Biochemist: How does a small helical protein grip a surface where exposed greasy side chains lie among acidic groups and backbone that needs hydrogen bonds? That is the problem at this site on a DUF551 domain-containing protein from Oscillospiraceae.

The target sequence is: MRAIDSDALKEYIKKTDLTAVERGALLQAISNMPTLTPPNEPLTLKELREMDDEPVWCCPKNDSAKGSWMIVGPNGCENITSFAIYDDYGTGWLAYRRPPEVSP

The starting minibinder, 74 residues long, is: PMRALRKLLLAILRAAKRAGIPLDPKNRDFVAYLRPFLRAIREAGKTMSKGEQRRLRRNVKKMYYELVAEVRAE

Predicted starting complex, target first:
Amino acid sequence: MRAIDSDALKEYIKKTDLTAVERGALLQAISNMPTLTPPNEPLTLKELREMDDEPVWCCPKNDSAKGSWMIVGPNGCENITSFAIYDDYGTGWLAYRRPPEVSP
Amino acid sequence: PMRALRKLLLAILRAAKRAGIPLDPKNRDFVAYLRPFLRAIREAGKTMSKGEQRRLRRNVKKMYYELVAEVRAE
């Protein structure tokens, strides 16, 4: 399967010689398409527990750059060097499907 | 149980290196390679007190850094 850049496709459609109605319908359809990349919001505890034995990016709540990959387990997330217990999930640490991006 | 855990971890680290995967917890694929080792530690700890579990984890952490250094030098 090949991914395409939907924003680039939208810009191409804006430059076509379609009618305004046709162009609007196509742009709306593209906007309604589901994305292939899942969102990277902090996982809820329910979502996190459902990802048993899967790698997740765990980091301190106030410093996402100081995170690491950990494996979801029954009592928390762990790797060789550390363990994050569920008791303080959301207040002490957060988990993501992949490292969160720092944006301005 | 440390002797068996050492053999398992060494085998995993060598397999990850052969696959071209950095031996680094910042790498998702590397942490995924550690799954069977983490399961083995969890199983070993099921019959242990909290103090014994802390000691196991401390010993495993020391062993991990030693073996990573050895595999990187190979």

Structural biologist: The site is mostly strands, bearing the target's Pro55, Trp69, Ile71 and acidic Asp53 and Glu78, plus a loop carrying Ile80 and Thr81. The binder meets it with a loop and its second and third helices. All the structures and binding effects here come from computation, not measurement. Every swap is in the binder, and each mutant is compared with the parent, the best design so far.

Biochemist: With leucine in place of Asn27, is the mutant a tighter or a looser binder?

Structural biologist: Neither; predicted affinity matches the parent's. Either loop residue only grazes the target's Trp69. The neighbouring binder residue Lys26 loses its contacts with the target's Trp57, Gly67 and Trp69, at no apparent cost. Asn27 stays.

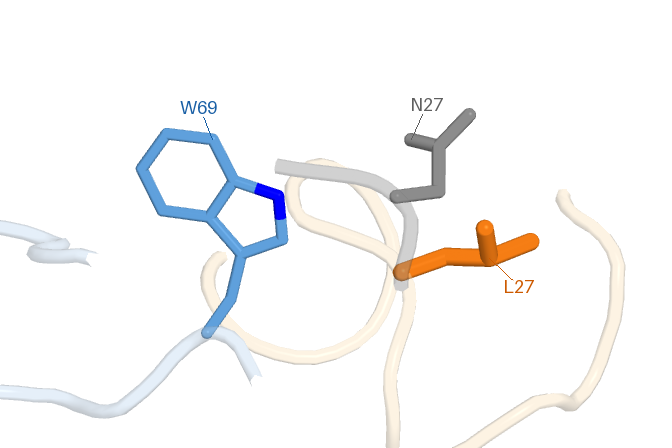
Leucine in place of Asn27 is shown near the target's Trp69, with the old side chain gray, the new one orange and the target blue. Only one of the repeated predictions is pictured each time, with dashes for its possible hydrogen bonds; only those that persist from model to model count as bonds in the text.

Biochemist: Does histidine in place of Lys61 help or hurt?

Structural biologist: Neither, by prediction. Both side chains rest against the target's Thr81 from the third helix, suggesting that this contact doesn't require lysine's full positive charge. The parent is unchanged.

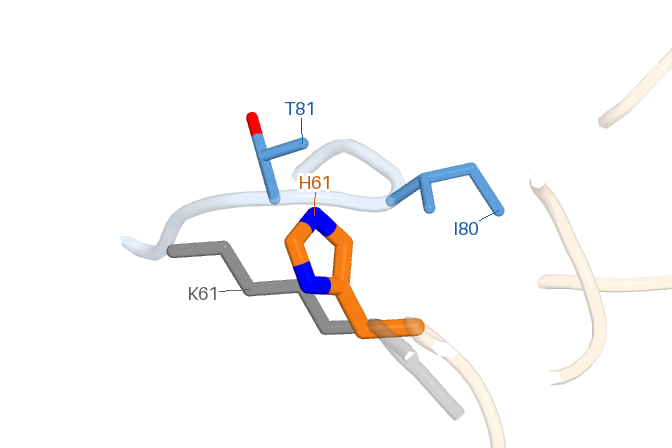
Histidine in place of Lys61 appears with the target's Ile80 and Thr81.

Biochemist: Does glutamine in place of Leu34 make the binder stickier?

Structural biologist: Yes, it is predicted to be stickier. Leucine, on the second helix, lies against the target's Ile80. Glutamine keeps that contact and adds a hydrogen bond to the same residue's backbone. Its amide probably satisfies a polar group that leucine cannot. This mutant becomes the parent.

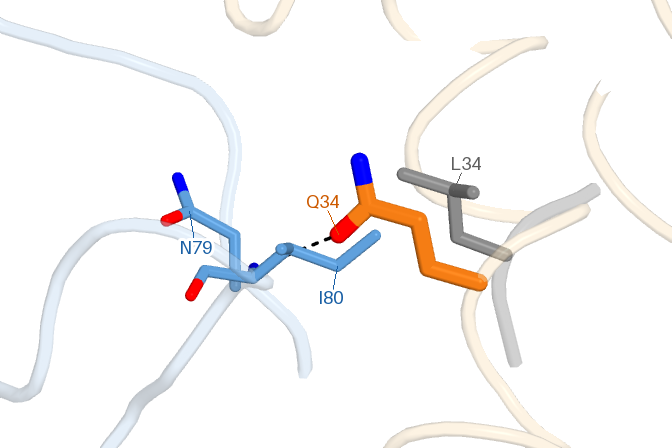
Glutamine in place of Leu34 is drawn with the target's Asn79 and Ile80.

Biochemist: If we put proline in place of Arg28, do we lose affinity?

Structural biologist: Yes, computed affinity falls. Arginine, early in the second helix, leans on the target's Pro55 and Trp69, whereas proline reaches only Trp69. The lost reach may explain it, although proline also constrains the backbone. Arg28 stays.

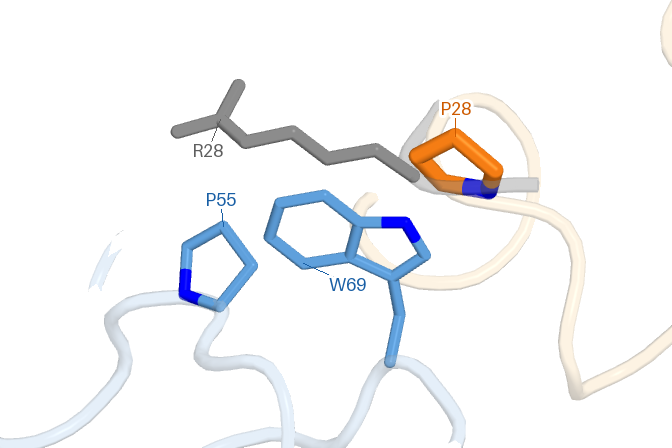
Proline in place of Arg28 is shown with the target's Pro55 and Trp69.

Biochemist: Is binding tighter or looser with leucine in place of Tyr64?

Structural biologist: Neither, as modelled. From the third helix, tyrosine touches the target's Ile80 and Thr81. Leucine keeps only Ile80, which the binder's Leu38 now also contacts. The aromatic ring seems dispensable, but without a gain the parent stands.

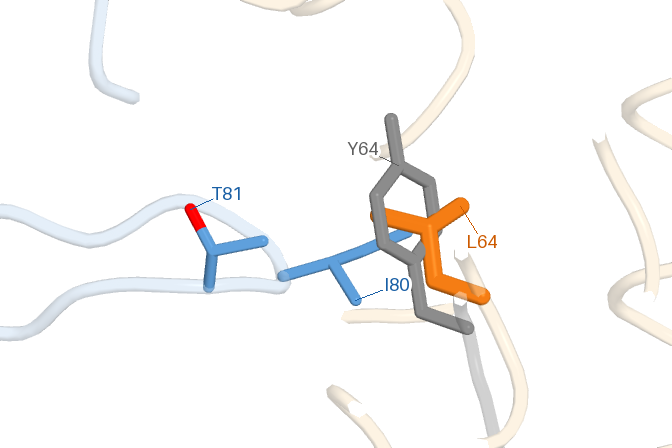
Leucine in place of Tyr64 appears beside the target's Ile80 and Thr81.

Biochemist: Does glutamate in place of Arg42 help or hurt?

Structural biologist: It hurts predicted binding. This second-helix arginine lies against the target's Pro74 and forms a salt bridge with its Glu78. Glutamate makes no lasting contact, and a negative charge facing that carboxylate is probably repelled. The parent keeps arginine.

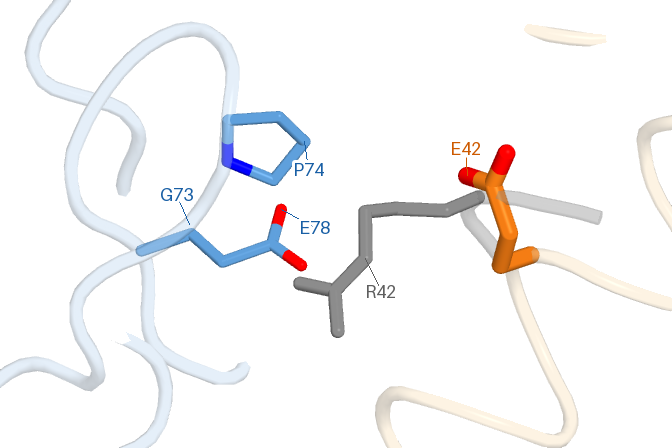
Glutamate in place of Arg42 is drawn with the target's Gly73, Pro74 and Glu78.

Biochemist: Is the binder stickier with tyrosine in place of Phe37?

Structural biologist: No, it is expected to be less sticky. Both rings sit against the target's Ile80 from the second helix, so the contacts don't explain the loss. Perhaps the added hydroxyl is costly to bury. Phe37 remains.

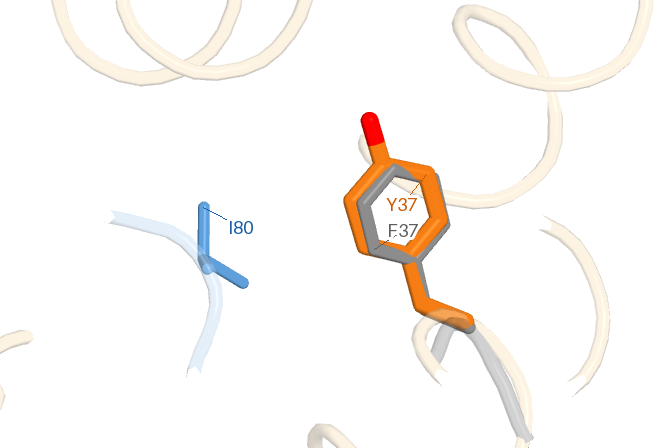
Tyrosine in place of Phe37 is shown beside the target's Ile80.

Biochemist: Do we lose affinity with threonine in place of Lys26?

Structural biologist: No, predicted affinity is kept. In the parent, this loop lysine hydrogen-bonds to the backbone of the target's Gly67, while threonine merely brushes the target's Trp69. That bond appears to add little, possibly because water competes for it. The parent stays.

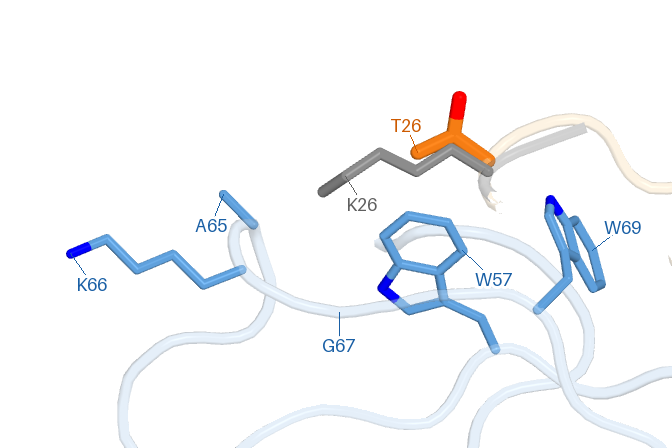
Threonine in place of Lys26 appears with target residues including Trp57, Gly67 and Trp69.

Biochemist: Is the mutant with alanine in place of Arg57 tighter or looser than the parent?

Structural biologist: Neither; computed affinity is about level. Arginine reaches from the third helix to pair with the target's Glu78, and alanine has no steady contact. The binder's Arg42 also pairs with that acid, which may make this bridge redundant. The swap isn't carried forward.

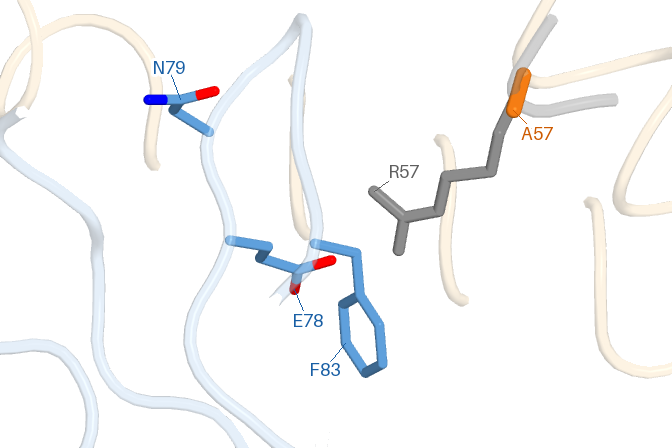
Alanine in place of Arg57 is drawn with the target's Glu78, Asn79 and Phe83.

Biochemist: Does lysine in place of Leu38 help or hurt?

Structural biologist: It hurts, in the prediction. This second-helix leucine nestles against the target's Ile71, Glu78 and Asn79. Lysine loses the Asn79 contact, and the binder's Arg42 loses its salt bridge to Glu78. A charge probably fits this partly greasy spot poorly and disturbs the neighbouring ion pair. Leu38 stays.

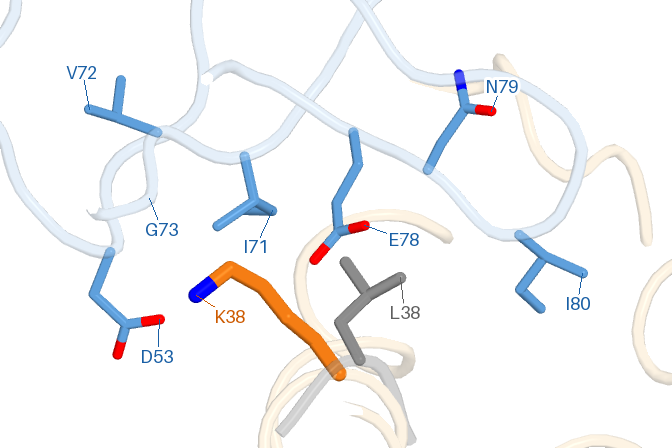
Lysine in place of Leu38 is shown among target residues including Ile71, Glu78 and Asn79.

Biochemist: Does serine in place of Arg57 make the binder stickier?

Structural biologist: No, it is modelled as about equally sticky. Like alanine, serine gives up the bridge to the target's Glu78 and finds no stable partner, supporting the idea that this bridge is optional. The parent is retained.

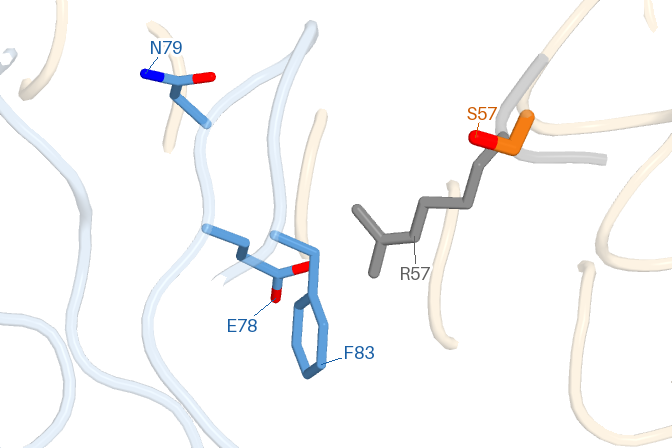
Serine in place of Arg57 appears with the target's Glu78, Asn79 and Phe83.

Biochemist: If we put lysine in place of Arg57, do we lose affinity?

Structural biologist: No, it is predicted to hold. Lysine preserves the charge but only skims the target's Glu78, without arginine's salt bridge. Neither charge nor length seems to matter much here, and Arg57 remains.

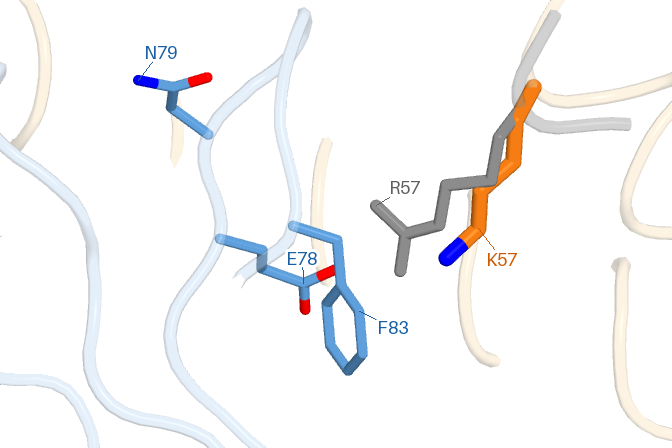
Lysine in place of Arg57 is shown with the target's Glu78, Asn79 and Phe83.

Biochemist: Does tryptophan in place of Leu9 give a tighter or a looser binder?

Structural biologist: Looser, by prediction. Leucine, on the first helix, scarcely reaches the target's Ile80, and tryptophan has no steady target contact. Meanwhile the binder's Gln34 loses its hydrogen bond to Ile80, and its Arg42 leaves the target's Pro74. The bulky ring may shift the second helix. Leu9 is kept.

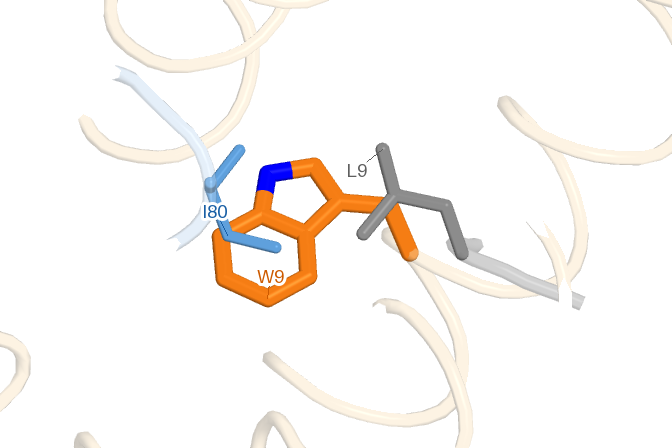
Tryptophan in place of Leu9 is drawn with the target's Ile80.

Biochemist: Does valine in place of Ala32 help or hurt?

Structural biologist: It helps predicted binding. Alanine lightly touches the target's Ile71, and valine just as lightly touches its Pro55, so contacts alone don't account for the gain. Extra nonpolar surface on this part of the second helix may be useful. This mutant, also carrying Gln34, becomes the parent.

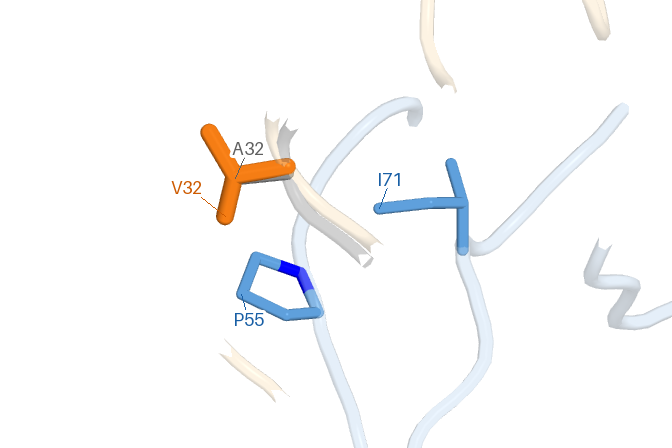
Valine in place of Ala32 appears near the target's Pro55 and Ile71.

Biochemist: Does leucine in place of Val60 make the binder stickier?

Structural biologist: No, less sticky, as computed. Valine, on the third helix, has only a glancing contact with the target's Ile80, and leucine has none that persists. The binder's Arg57 also comes away from the target's Phe83. These small changes explain little, though the larger side chain might upset the fit between helices. Val60 stays.

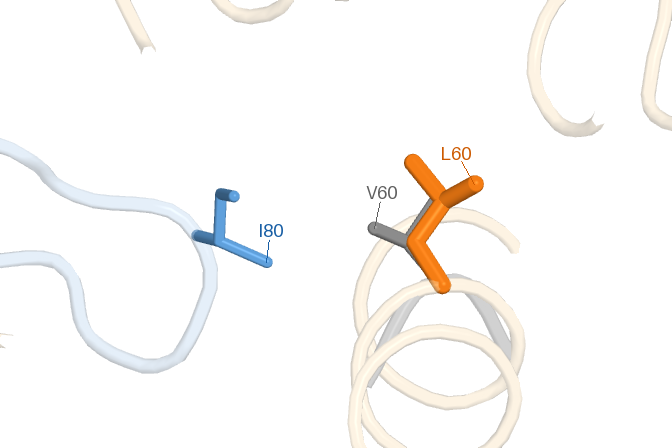
Leucine in place of Val60 is shown with the target's Ile80.

Biochemist: If we put asparagine in place of Pro25, do we lose affinity?

Structural biologist: No, we are predicted to gain it. In the parent, this loop proline rests on the target's Thr81. Asparagine hydrogen-bonds to the target's Asn79 and Thr81, lies against Asn79, and pairs backbone to backbone with Trp69. Nearby, the binder's Lys26 trades the target's Ser68 for Trp57 and Gly67, and the binder's Val32 settles onto the target's Pro55. The amide's bonds are a likely cause, since proline can also make the backbone pairing. This is the new parent.

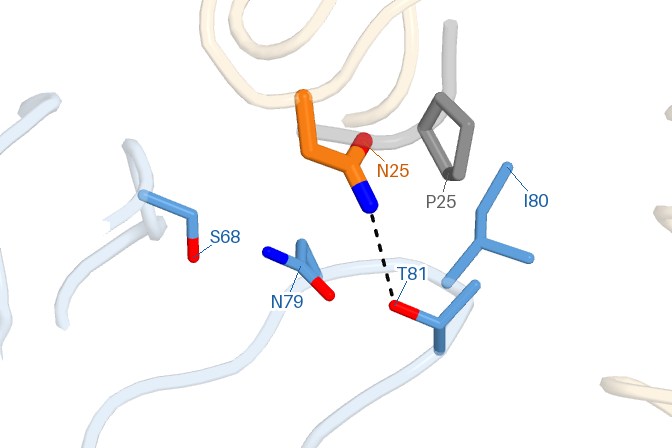
Asparagine in place of Pro25 is drawn with the target's Ser68, Asn79, Ile80 and Thr81.

Biochemist: Is binding tighter or looser with leucine in place of Val32?

Structural biologist: Neither; modelled affinity matches the parent's. Both residues contact the target's Pro55, so valine apparently supplies enough bulk. The binder's Arg35 gains a salt bridge with the target's Asp53, without evident benefit. Val32 stays.

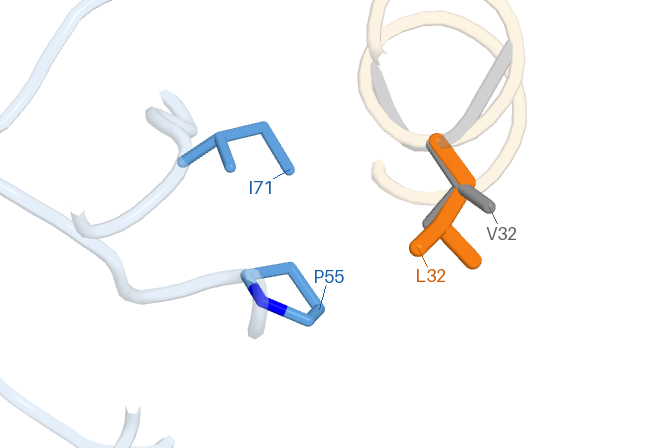
Leucine in place of Val32 appears with the target's Pro55 and Ile71.

Biochemist: Does tyrosine in place of Val31 help or hurt?

Structural biologist: It hurts predicted binding badly. From the second helix, valine fits against the target's Trp69, Met70 and Ile71. Tyrosine keeps Ile71 but exchanges the others for the target's Pro55. The binder's Asn25 also loses its hydrogen bond to the target's Asn79, and the binder's Arg42 parts from the target's Pro74. The ring is probably too large and displaces the surrounding interface. Val31 remains.

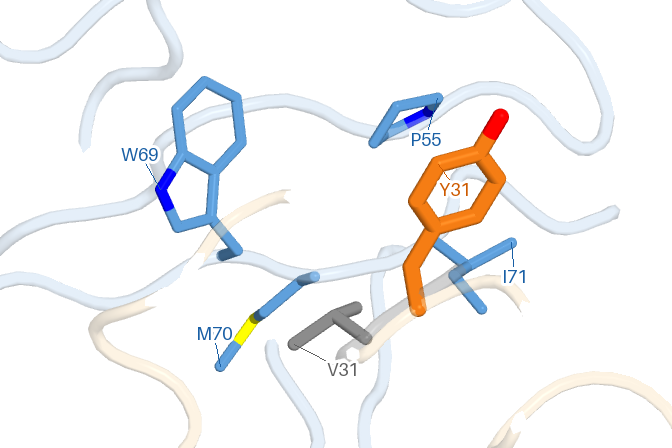
Tyrosine in place of Val31 is shown with the target's Pro55, Trp69, Met70 and Ile71.

Biochemist: Which design comes out best overall?

Structural biologist: The one combining Asn25, Val32 and Gln34. It is predicted to bind far better than the starting design, and its interface is modelled with confidence.

Its sequence is: PMRALRKLLLAILRAAKRAGIPLDNKNRDFVVYQRPFLRAIREAGKTMSKGEQRRLRRNVKKMYYELVAEVRAE

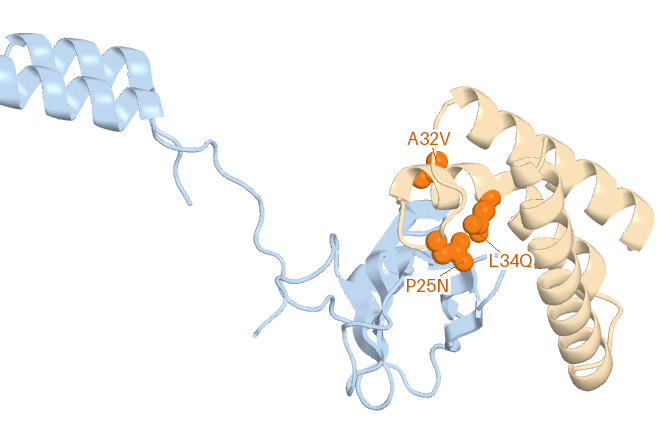
The whole final complex shows the target in pale blue and the binder in pale orange, with the changed side chains Asn25, Val32 and Gln34 as orange spheres.

Biochemist: So what does this target want from a binder?

Structural biologist: The predictions favor closely fitted nonpolar side chains with well-placed amides beside them. On the binder, that means compact Val31 against the target's Trp69, Met70 and Ile71, Leu38 against its Ile71, and Phe37 against its Ile80. Binder residues Asn25 and Gln34 supply hydrogen bonds to the target's stretch from Asn79 to Thr81. Near the target's Pro55, the binder does best with long Arg28 and with valine or leucine at position 32.

Charge appears to count selectively: arginine is favored over glutamate at binder position 42, facing the target's Glu78, yet position 57 can give up its bridge to the same acid. Binder positions 26, 27, 61 and 64 also tolerate the swaps tried. The predictions argue against proline at 28, a hydroxyl on the ring at 37, lysine at 38, added bulk at 9 or 60 and, above all, a large aromatic side chain at 31.